# Side-chain changes in a minibinder against a DUF7053 protein

A lone tryptophan, set in a loop just ahead of a proline and two phenylalanines, marked the hydrophobic site studied here. The target was a DUF7053 domain-containing protein from Strophariaceae, and the binder was a 63-residue minibinder. All structures and binding outcomes were computed, and none was measured.

Target sequence: MWMTSHENELPRSIRHHYLFGTMWPFFPTRSVFLSKTIPVSRSHLLSILHDPEQVLRVSPLFISLIPDPPKDPSSDSPTTGKAQWYTITERLPMLGGLYESSTTFRCRYERTEDGYDAEVLAGAGTHLMNEARVRDADGEGEGVVFEEKLVVTGLFFLMPYIVSTMTTAHIAALDIIAEKALQKN

Starting binder: MKRYRFSDNLTVEVEVDVENGVLIMRFLLRGATEEQARELARAVQEFADLFGGLVRPSVRIED

Backbone model:
Amino acid sequence: MWMTSHENELPRSIRHHYLFGTMWPFFPTRSVFLSKTIPVSRSHLLSILHDPEQVLRVSPLFISLIPDPPKDPSSDSPTTGKAQWYTITERLPMLGGLYESSTTFRCRYERTEDGYDAEVLAGAGTHLMNEARVRDADGEGEGVVFEEKLVVTGLFFLMPYIVSTMTTAHIAALDIIAEKALQKN
Amino acid sequence: MKRYRFSDNLTVEVEVDVENGVLIMRFLLRGATEEQARELARAVQEFADLFGGLVRPSVRIED
């Protein structure tokens, strides 16, 4: 039987680096930071961000979203117990769109006071952490800044493709979220 | 066949098998543990599965 053990949790792979010395990283990590100023109230934007059905559907590659709660709740998030899990299917364009496949992966969504955390467990060793946060804009009456910190780990030879595809999709999703916020005022 | 040395620890050999119409990728690891090799093998196989069997990966630890 496959264990739903802590083996699937983040700390293990990084903390073994010292045992390998000047380790070749088969799975490098990259970070991307995105932000957009949106002239809406904090509570209005958060009402959108705190709805996983809205925020997880906005990718231009999106195909389907299916709630996928774990069968054993203790394997959820041990720190909060508030995570919501989904199975997501997305298009996977390759070779500049000349070849297209699809991918199905699990996504963890967890609300925070000022946004959400999301975690994507994709195949081929791909792992994404997304910290989405809202802060007040510096100028009075300028609304809020929506910030995303994306940390992706994946196979070394796929990383340029992964980072490019992820960044483009999240920029598009951020614009769609901003548009939704402005229309719903 | 083409051979790419990515570091002291990783060489990748790429070969086209014209008769069977497949791409063969051999990942040759130095200084890796068995666990590291299995993790890489799982990941590269999942990548290869996106291509319907046209990519055949393997992973081996070199002495």

At the outset, the binder's helix lay against target residues including F26, F27, A124, L155 and F157, while its loops and a strand reached W24, F26, F156 and F157. Each candidate was made from, and compared with, the best design so far, termed the incumbent. Changed residues always belong to the binder, and their contact partners to the target.

## N9E/E39Y

Binder loop residue N9 originally touched target W24, and helix residue E39 lay against target F27. The N9E/E39Y variant was set against the starting design, and its predicted binding was found to be superior. Both changes were carried forward.

In a shifted pose, Y39 contacted both W24 and F27, E9 had no steady partner, and binder Y4 reached target F156 and F157. A tyrosine plausibly suited the aromatic loop better than a glutamate, although neither change was tested alone.

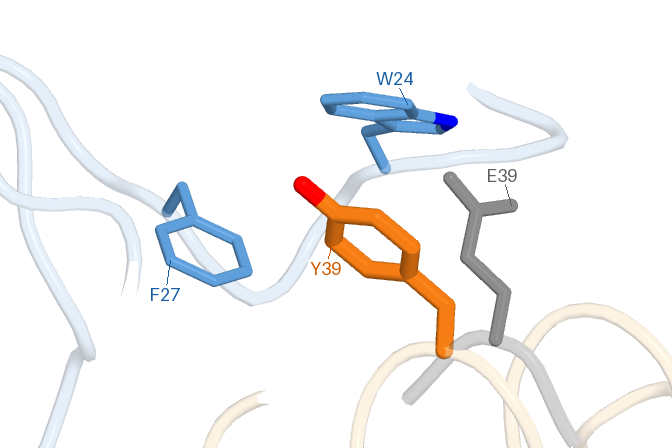
E39Y beside target W24 and F27, with the old binder laid onto the new pose (old side chain gray, new one orange, target residues blue). Here and below, any dashes link polar atoms that lie close in one sampled model; some don't hold up in repeat predictions, and the text doesn't count them.

## F6Y/V12K/Q36M/A43R

Binder F6 touched target P25, F26 and F156; V12 touched F26 and F156, Q36 touched F26, and A43 touched F27 and L155. This candidate, set against the incumbent, was a far weaker predicted binder and was discarded.

It could not be placed reliably on the target. A lysine charge between two phenylalanines may have been costly, but the four effects could not be separated.

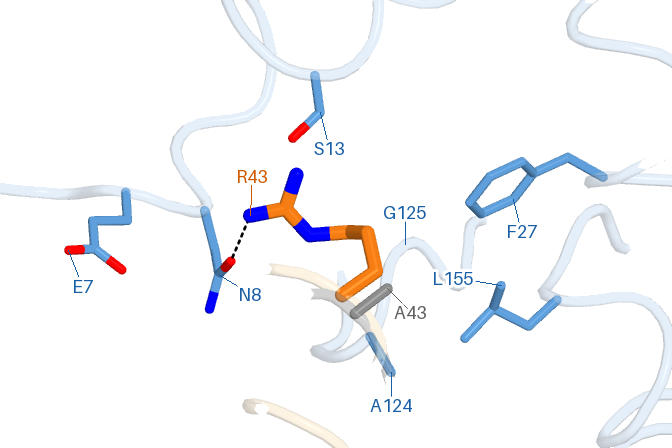
A43R with target residues including F27, A124, G125 and L155.

## L40V/L50F

On the binder helix, L40 rested on target F26 and F156, whereas L50 only grazed L92, M94, Y99 and S101. In terms of predicted binding, L40V/L50F made the binder far inferior to the incumbent.

No dependable arrangement of the complex emerged. Valine is shorter than leucine and less favorable in a helix, so it may have weakened the packing, though L50F could also have contributed.

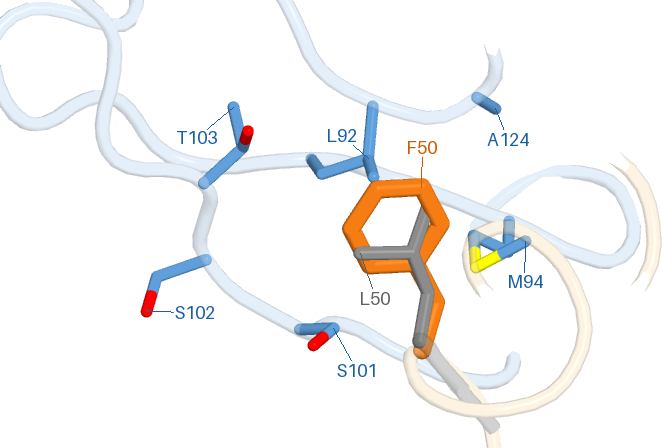
L50F with target L92, M94, S101, S102, T103 and A124.

## F6W

This change enlarged the binder loop residue that lay against target P25, F26 and F156. When the variant was compared with the incumbent, its computed binding was indistinguishable, and F6 was retained.

W6 kept P25 and F156, lost F26 and formed a hydrogen bond to the P25 backbone. Elsewhere, the helix gained contacts with target A124 and L155, while binder Y4 lost F157. The gains and losses may have cancelled.

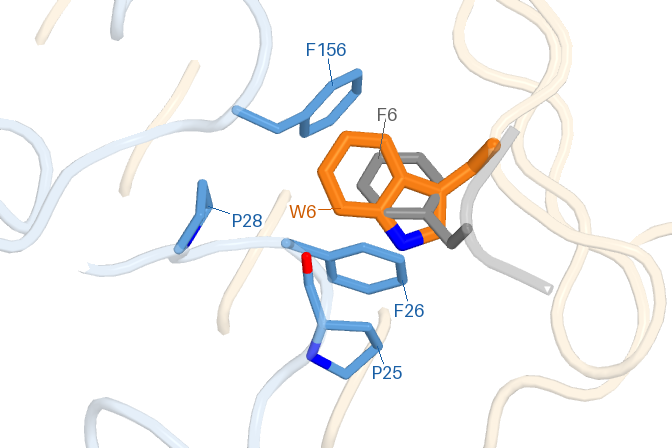
F6W with target P25, F26, P28 and F156.

## L29M/F47M

Binder strand residue L29 contacted target F26, and helix residue F47 contacted F157 and L158. Set against the incumbent, the double methionine variant was predicted to be a far weaker binder.

Its position on the target was uncertain. Since both changes preserved hydrophobicity, side-chain shape probably mattered, perhaps that of the rigid F47 ring.

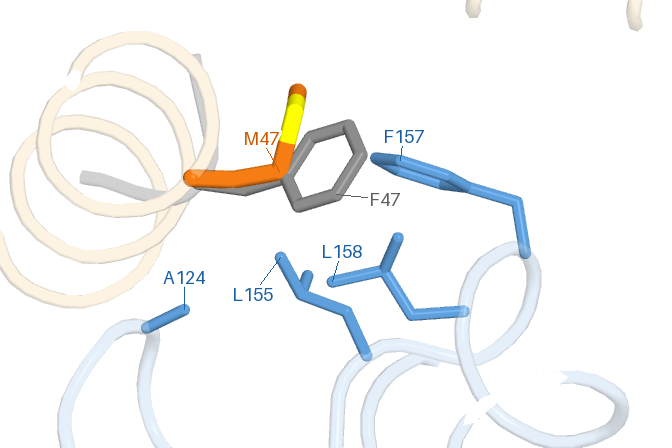
F47M with target A124, L155, F157 and L158.

## E46Q/L50Y

Binder E46 lay against target A124 and hydrogen-bonded to its backbone, while L50 made only glancing contacts. In terms of modelled binding, E46Q/L50Y left the binder on par with the incumbent, and neither change was kept.

Q46 preserved both interactions with A124, suggesting that the charge was dispensable. Y50 touched L92 and T103, with a hydrogen bond to T103 and a backbone hydrogen bond to S101, yet these additions brought no net benefit.

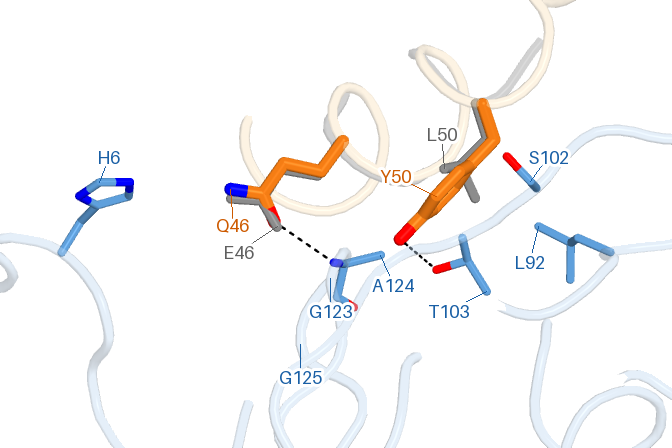
L50Y and E46Q with target residues including L92, T103, G123 and A124.

## F6Y

Here a hydroxyl was added to the binder ring that contacted target P25, F26 and F156. The variant was set against the incumbent, and its predicted binding proved far inferior.

Y6 kept P25 and F26 but lost F156. Contacts elsewhere changed just as they had with the tolerated, larger tryptophan, so bulk alone was an unlikely cause. The hydroxyl may have been poorly accommodated among nonpolar neighbors.

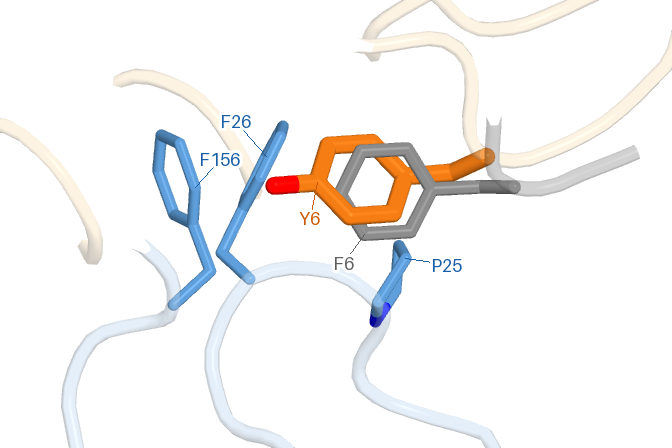
F6Y with target P25, F26 and F156.

## F27E/Y39K/L40M/E46D

The binder's own F27, on a strand, touched target F156 and F157. Y39 touched target W24 and F27, L40 touched F26 and F156, and E46 hydrogen-bonded to A124. Relative to the incumbent, this candidate was a far weaker binder in the prediction.

No trustworthy pose was obtained. Replacing two aromatic residues with charged ones probably disrupted hydrophobic packing, although no change was isolated.

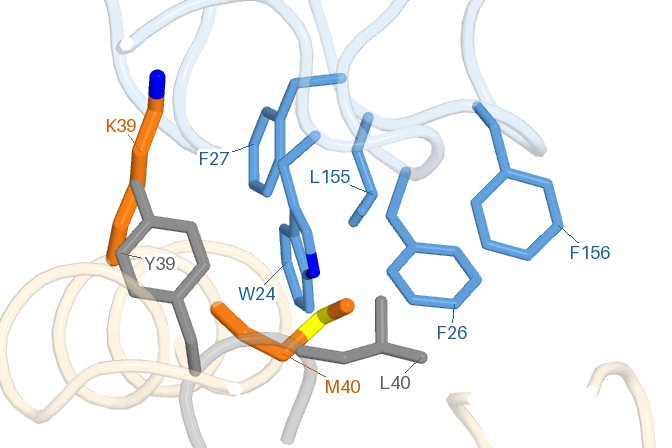
L40M and Y39K with target W24, F26, F27, L155 and F156.

## F6Y/L40M

Binder F6 and L40 shared target F26 and F156, and F6 also touched P25. For predicted binding, F6Y/L40M made the binder inferior to the incumbent.

The pose shifted, and M40 added L155 to its partners. Y6 lost F26 but touched P25 and F156, with a hydrogen bond to the P25 backbone. The penalty was smaller than for F6Y alone, possibly because the flexible methionine let the tyrosine settle differently.

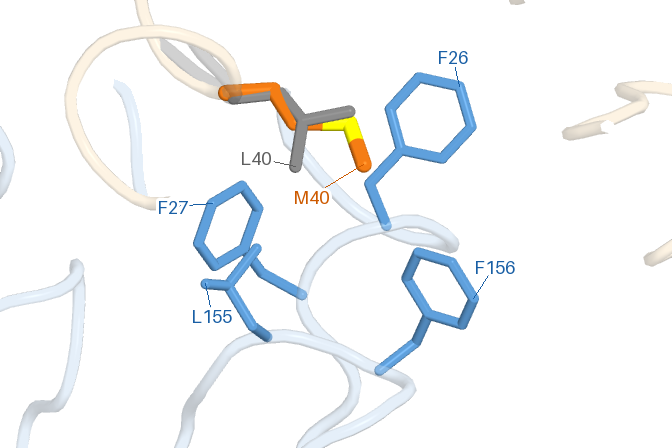
L40M with target F26, F27, L155 and F156, with the old binder laid onto the new pose.

## L10K/F27P/E35D/Y39F

Binder L10 contacted target P25 and F26, binder F27 contacted F156 and F157, and Y39 contacted target W24 and F27. E35 had no steady partner. Compared with the incumbent, the variant showed far inferior computed binding.

The complex could not be modelled with confidence. Proline removed both an aromatic ring and a backbone hydrogen-bond donor from a strand, making it a likely culprit, as was the new charge at position 10.

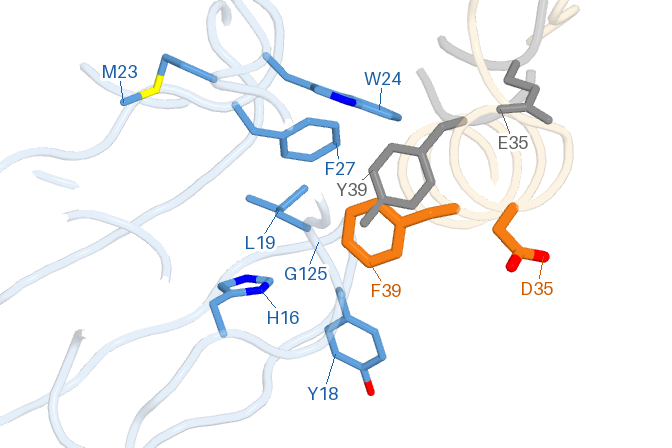
Y39F and E35D with target residues including M23, W24 and F27.

## A43Y

The small binder helix residue A43 touched target F27 and L155. The A43Y variant, set against the incumbent, was a stronger predicted binder, and the change was carried forward.

Y43 kept both partners and extended to A124 and G125. Binder L50 gained target L92, while L10 lost F26. The ring apparently filled space that alanine had left empty between the target's loops.

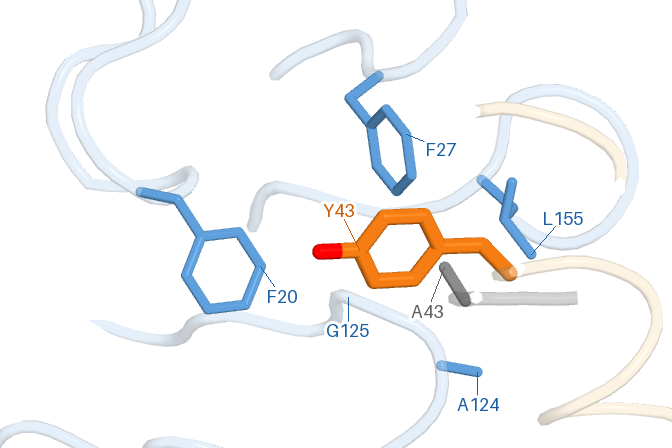
A43Y with target F20, F27, A124, G125 and L155.

## Y4F/R5T/E46S/F51D

Binder Y4 lay against target F156 and F157, E46 hydrogen-bonded to A124, and F51 touched M94, L95 and Y99. R5 made no steady contact. In terms of expected binding, these changes made the binder far inferior to the incumbent.

No reliable placement resulted. Aspartate facing a hydrophobic patch, or a serine too short to reach A124, could each have contributed.

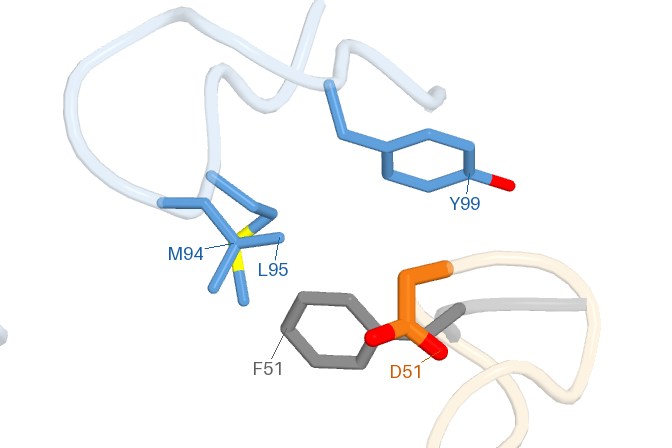
F51D with target M94, L95 and Y99, with the variant laid onto the earlier design's pose.

## Q36E/Y43Q

Binder Q36 touched target F26, and Y43 spanned F27, A124, G125 and L155. The candidate was set against the incumbent, and its predicted binding was found to be inferior.

E36 added W24, but Q43 retained only F27 and L155, the partners alanine had reached. This was consistent with a benefit from the ring at position 43, though Q36E may have shared responsibility.

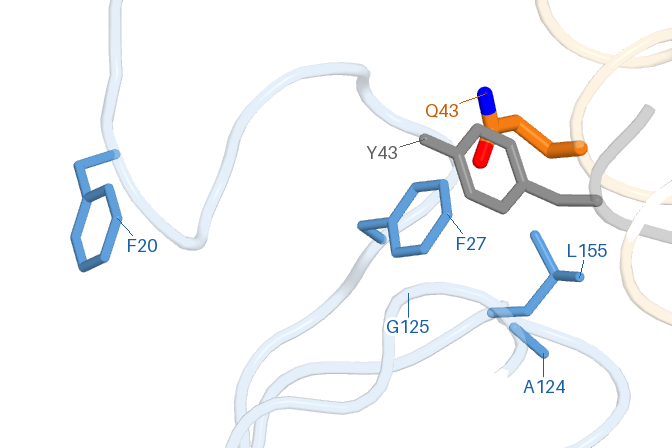
Y43Q with target F20, F27, A124, G125 and L155.

## V18I/E34P/F51M/I61L

Of these binder residues, only F51 steadily touched the target, at M94, L95 and Y99. Set against the incumbent, the variant was modelled as a stronger binder, and all four changes were kept.

M51 touched only M94, the other three still had no steady partners, and binder L50 exchanged target L92 for G123. These contacts did not explain the gain, which may have arisen within the binder's own fold.

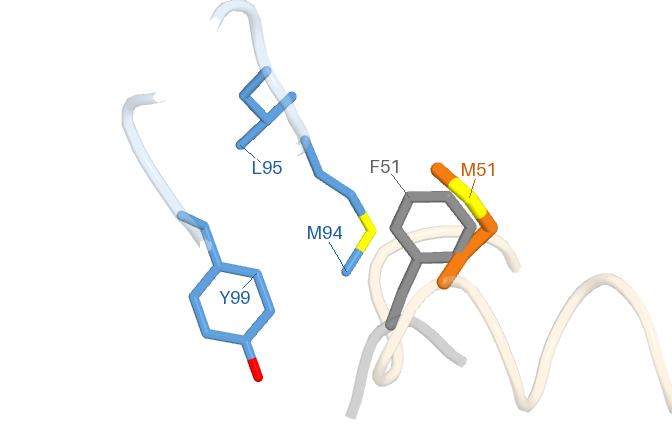
F51M with target M94, L95 and Y99.

## Y39R/Y43Q/V44L/R56A

Binder Y39 now contacted target G21, W24 and F27, while Y43 contacted F27, A124, G125 and L155. V44 touched F157, and R56 had no steady partner. In predicted binding, the changes left the binder inferior to the incumbent.

R39 kept only W24 and Q43 only target F27, although L44 added L155. Losing two aromatic rings probably outweighed that addition.

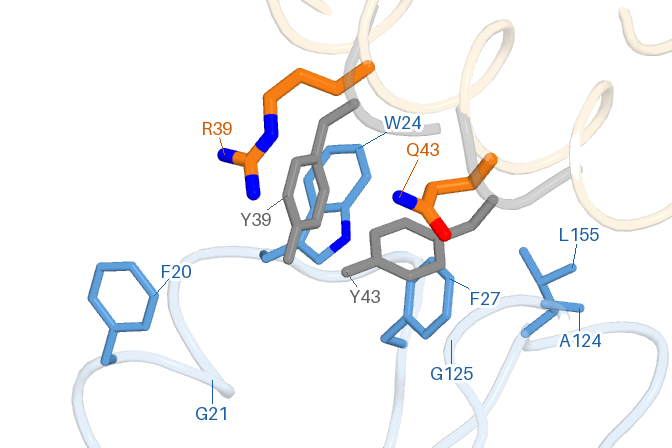
Y43Q and Y39R with target residues including G21, W24, F27, A124 and L155.

## L10I/Y39F/M51F/V55I

Binder L10 touched target P25, Y39 touched G21, W24 and F27, and M51 touched M94. V55 lacked a steady contact. When this candidate was set against the incumbent, its computed binding was inferior.

I10 exchanged P25 for F26, F39 exchanged G21 for H17, and binder L50 lost G123. The restored F51 touched only M94, without recovering L95 or Y99. These modest rearrangements pointed to no single cause.

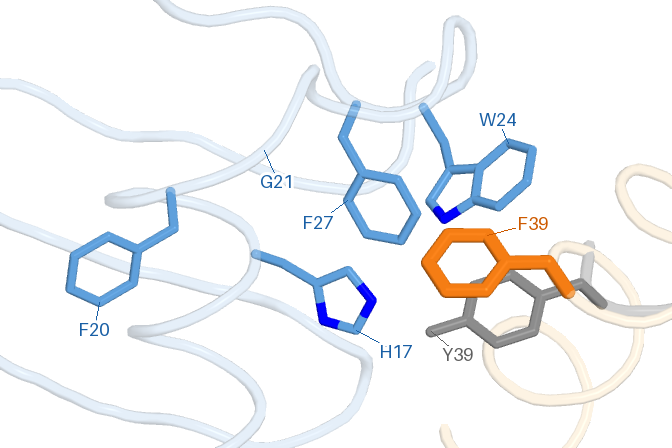
Y39F with target H17, F20, G21, W24 and F27.

## The design carrying N9E/V18I/E34P/E39Y/A43Y/F51M/I61L

The best design overall combined these seven changes. Its predicted binding was far better than that of the starting design, and its interface was modelled with confidence.

Final binder: MKRYRFSDELTVEVEVDIENGVLIMRFLLRGATPEQARYLARYVQEFADLMGGLVRPSVRLED

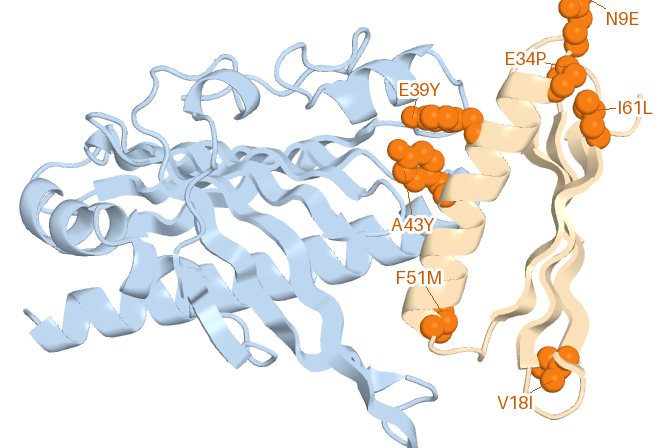
The whole final complex, with the target pale blue, the binder pale orange and side chains that differ from the start as orange spheres.

## What the target asked of a binder

The predictions favored a helix presenting aromatic rings to the target's loops: binder Y39 against target G21, W24 and F27, and Y43 bridging target F27, A124, G125 and L155. Only the benefit of Y43 was isolated. Binder Y4, F6, V12, F27, L40 and F47 together formed a hydrophobic surface over target F26, F156 and F157. Position 6 accepted phenylalanine or tryptophan, whereas tyrosine was disfavored in every candidate that carried it.

At binder position 46, glutamate or glutamine could hydrogen-bond to the target's A124 backbone. Position 50 tolerated tyrosine alongside Q46 without gain, and the favored designs kept position 51 nonpolar beside target M94, with methionine in the best of them.

With the caution that these changes came in groups, the predictions argued against introducing charges into the hydrophobic surface, placing proline in the strand at position 27, shortening L40, or giving up the rings at positions 39, 43 and 47.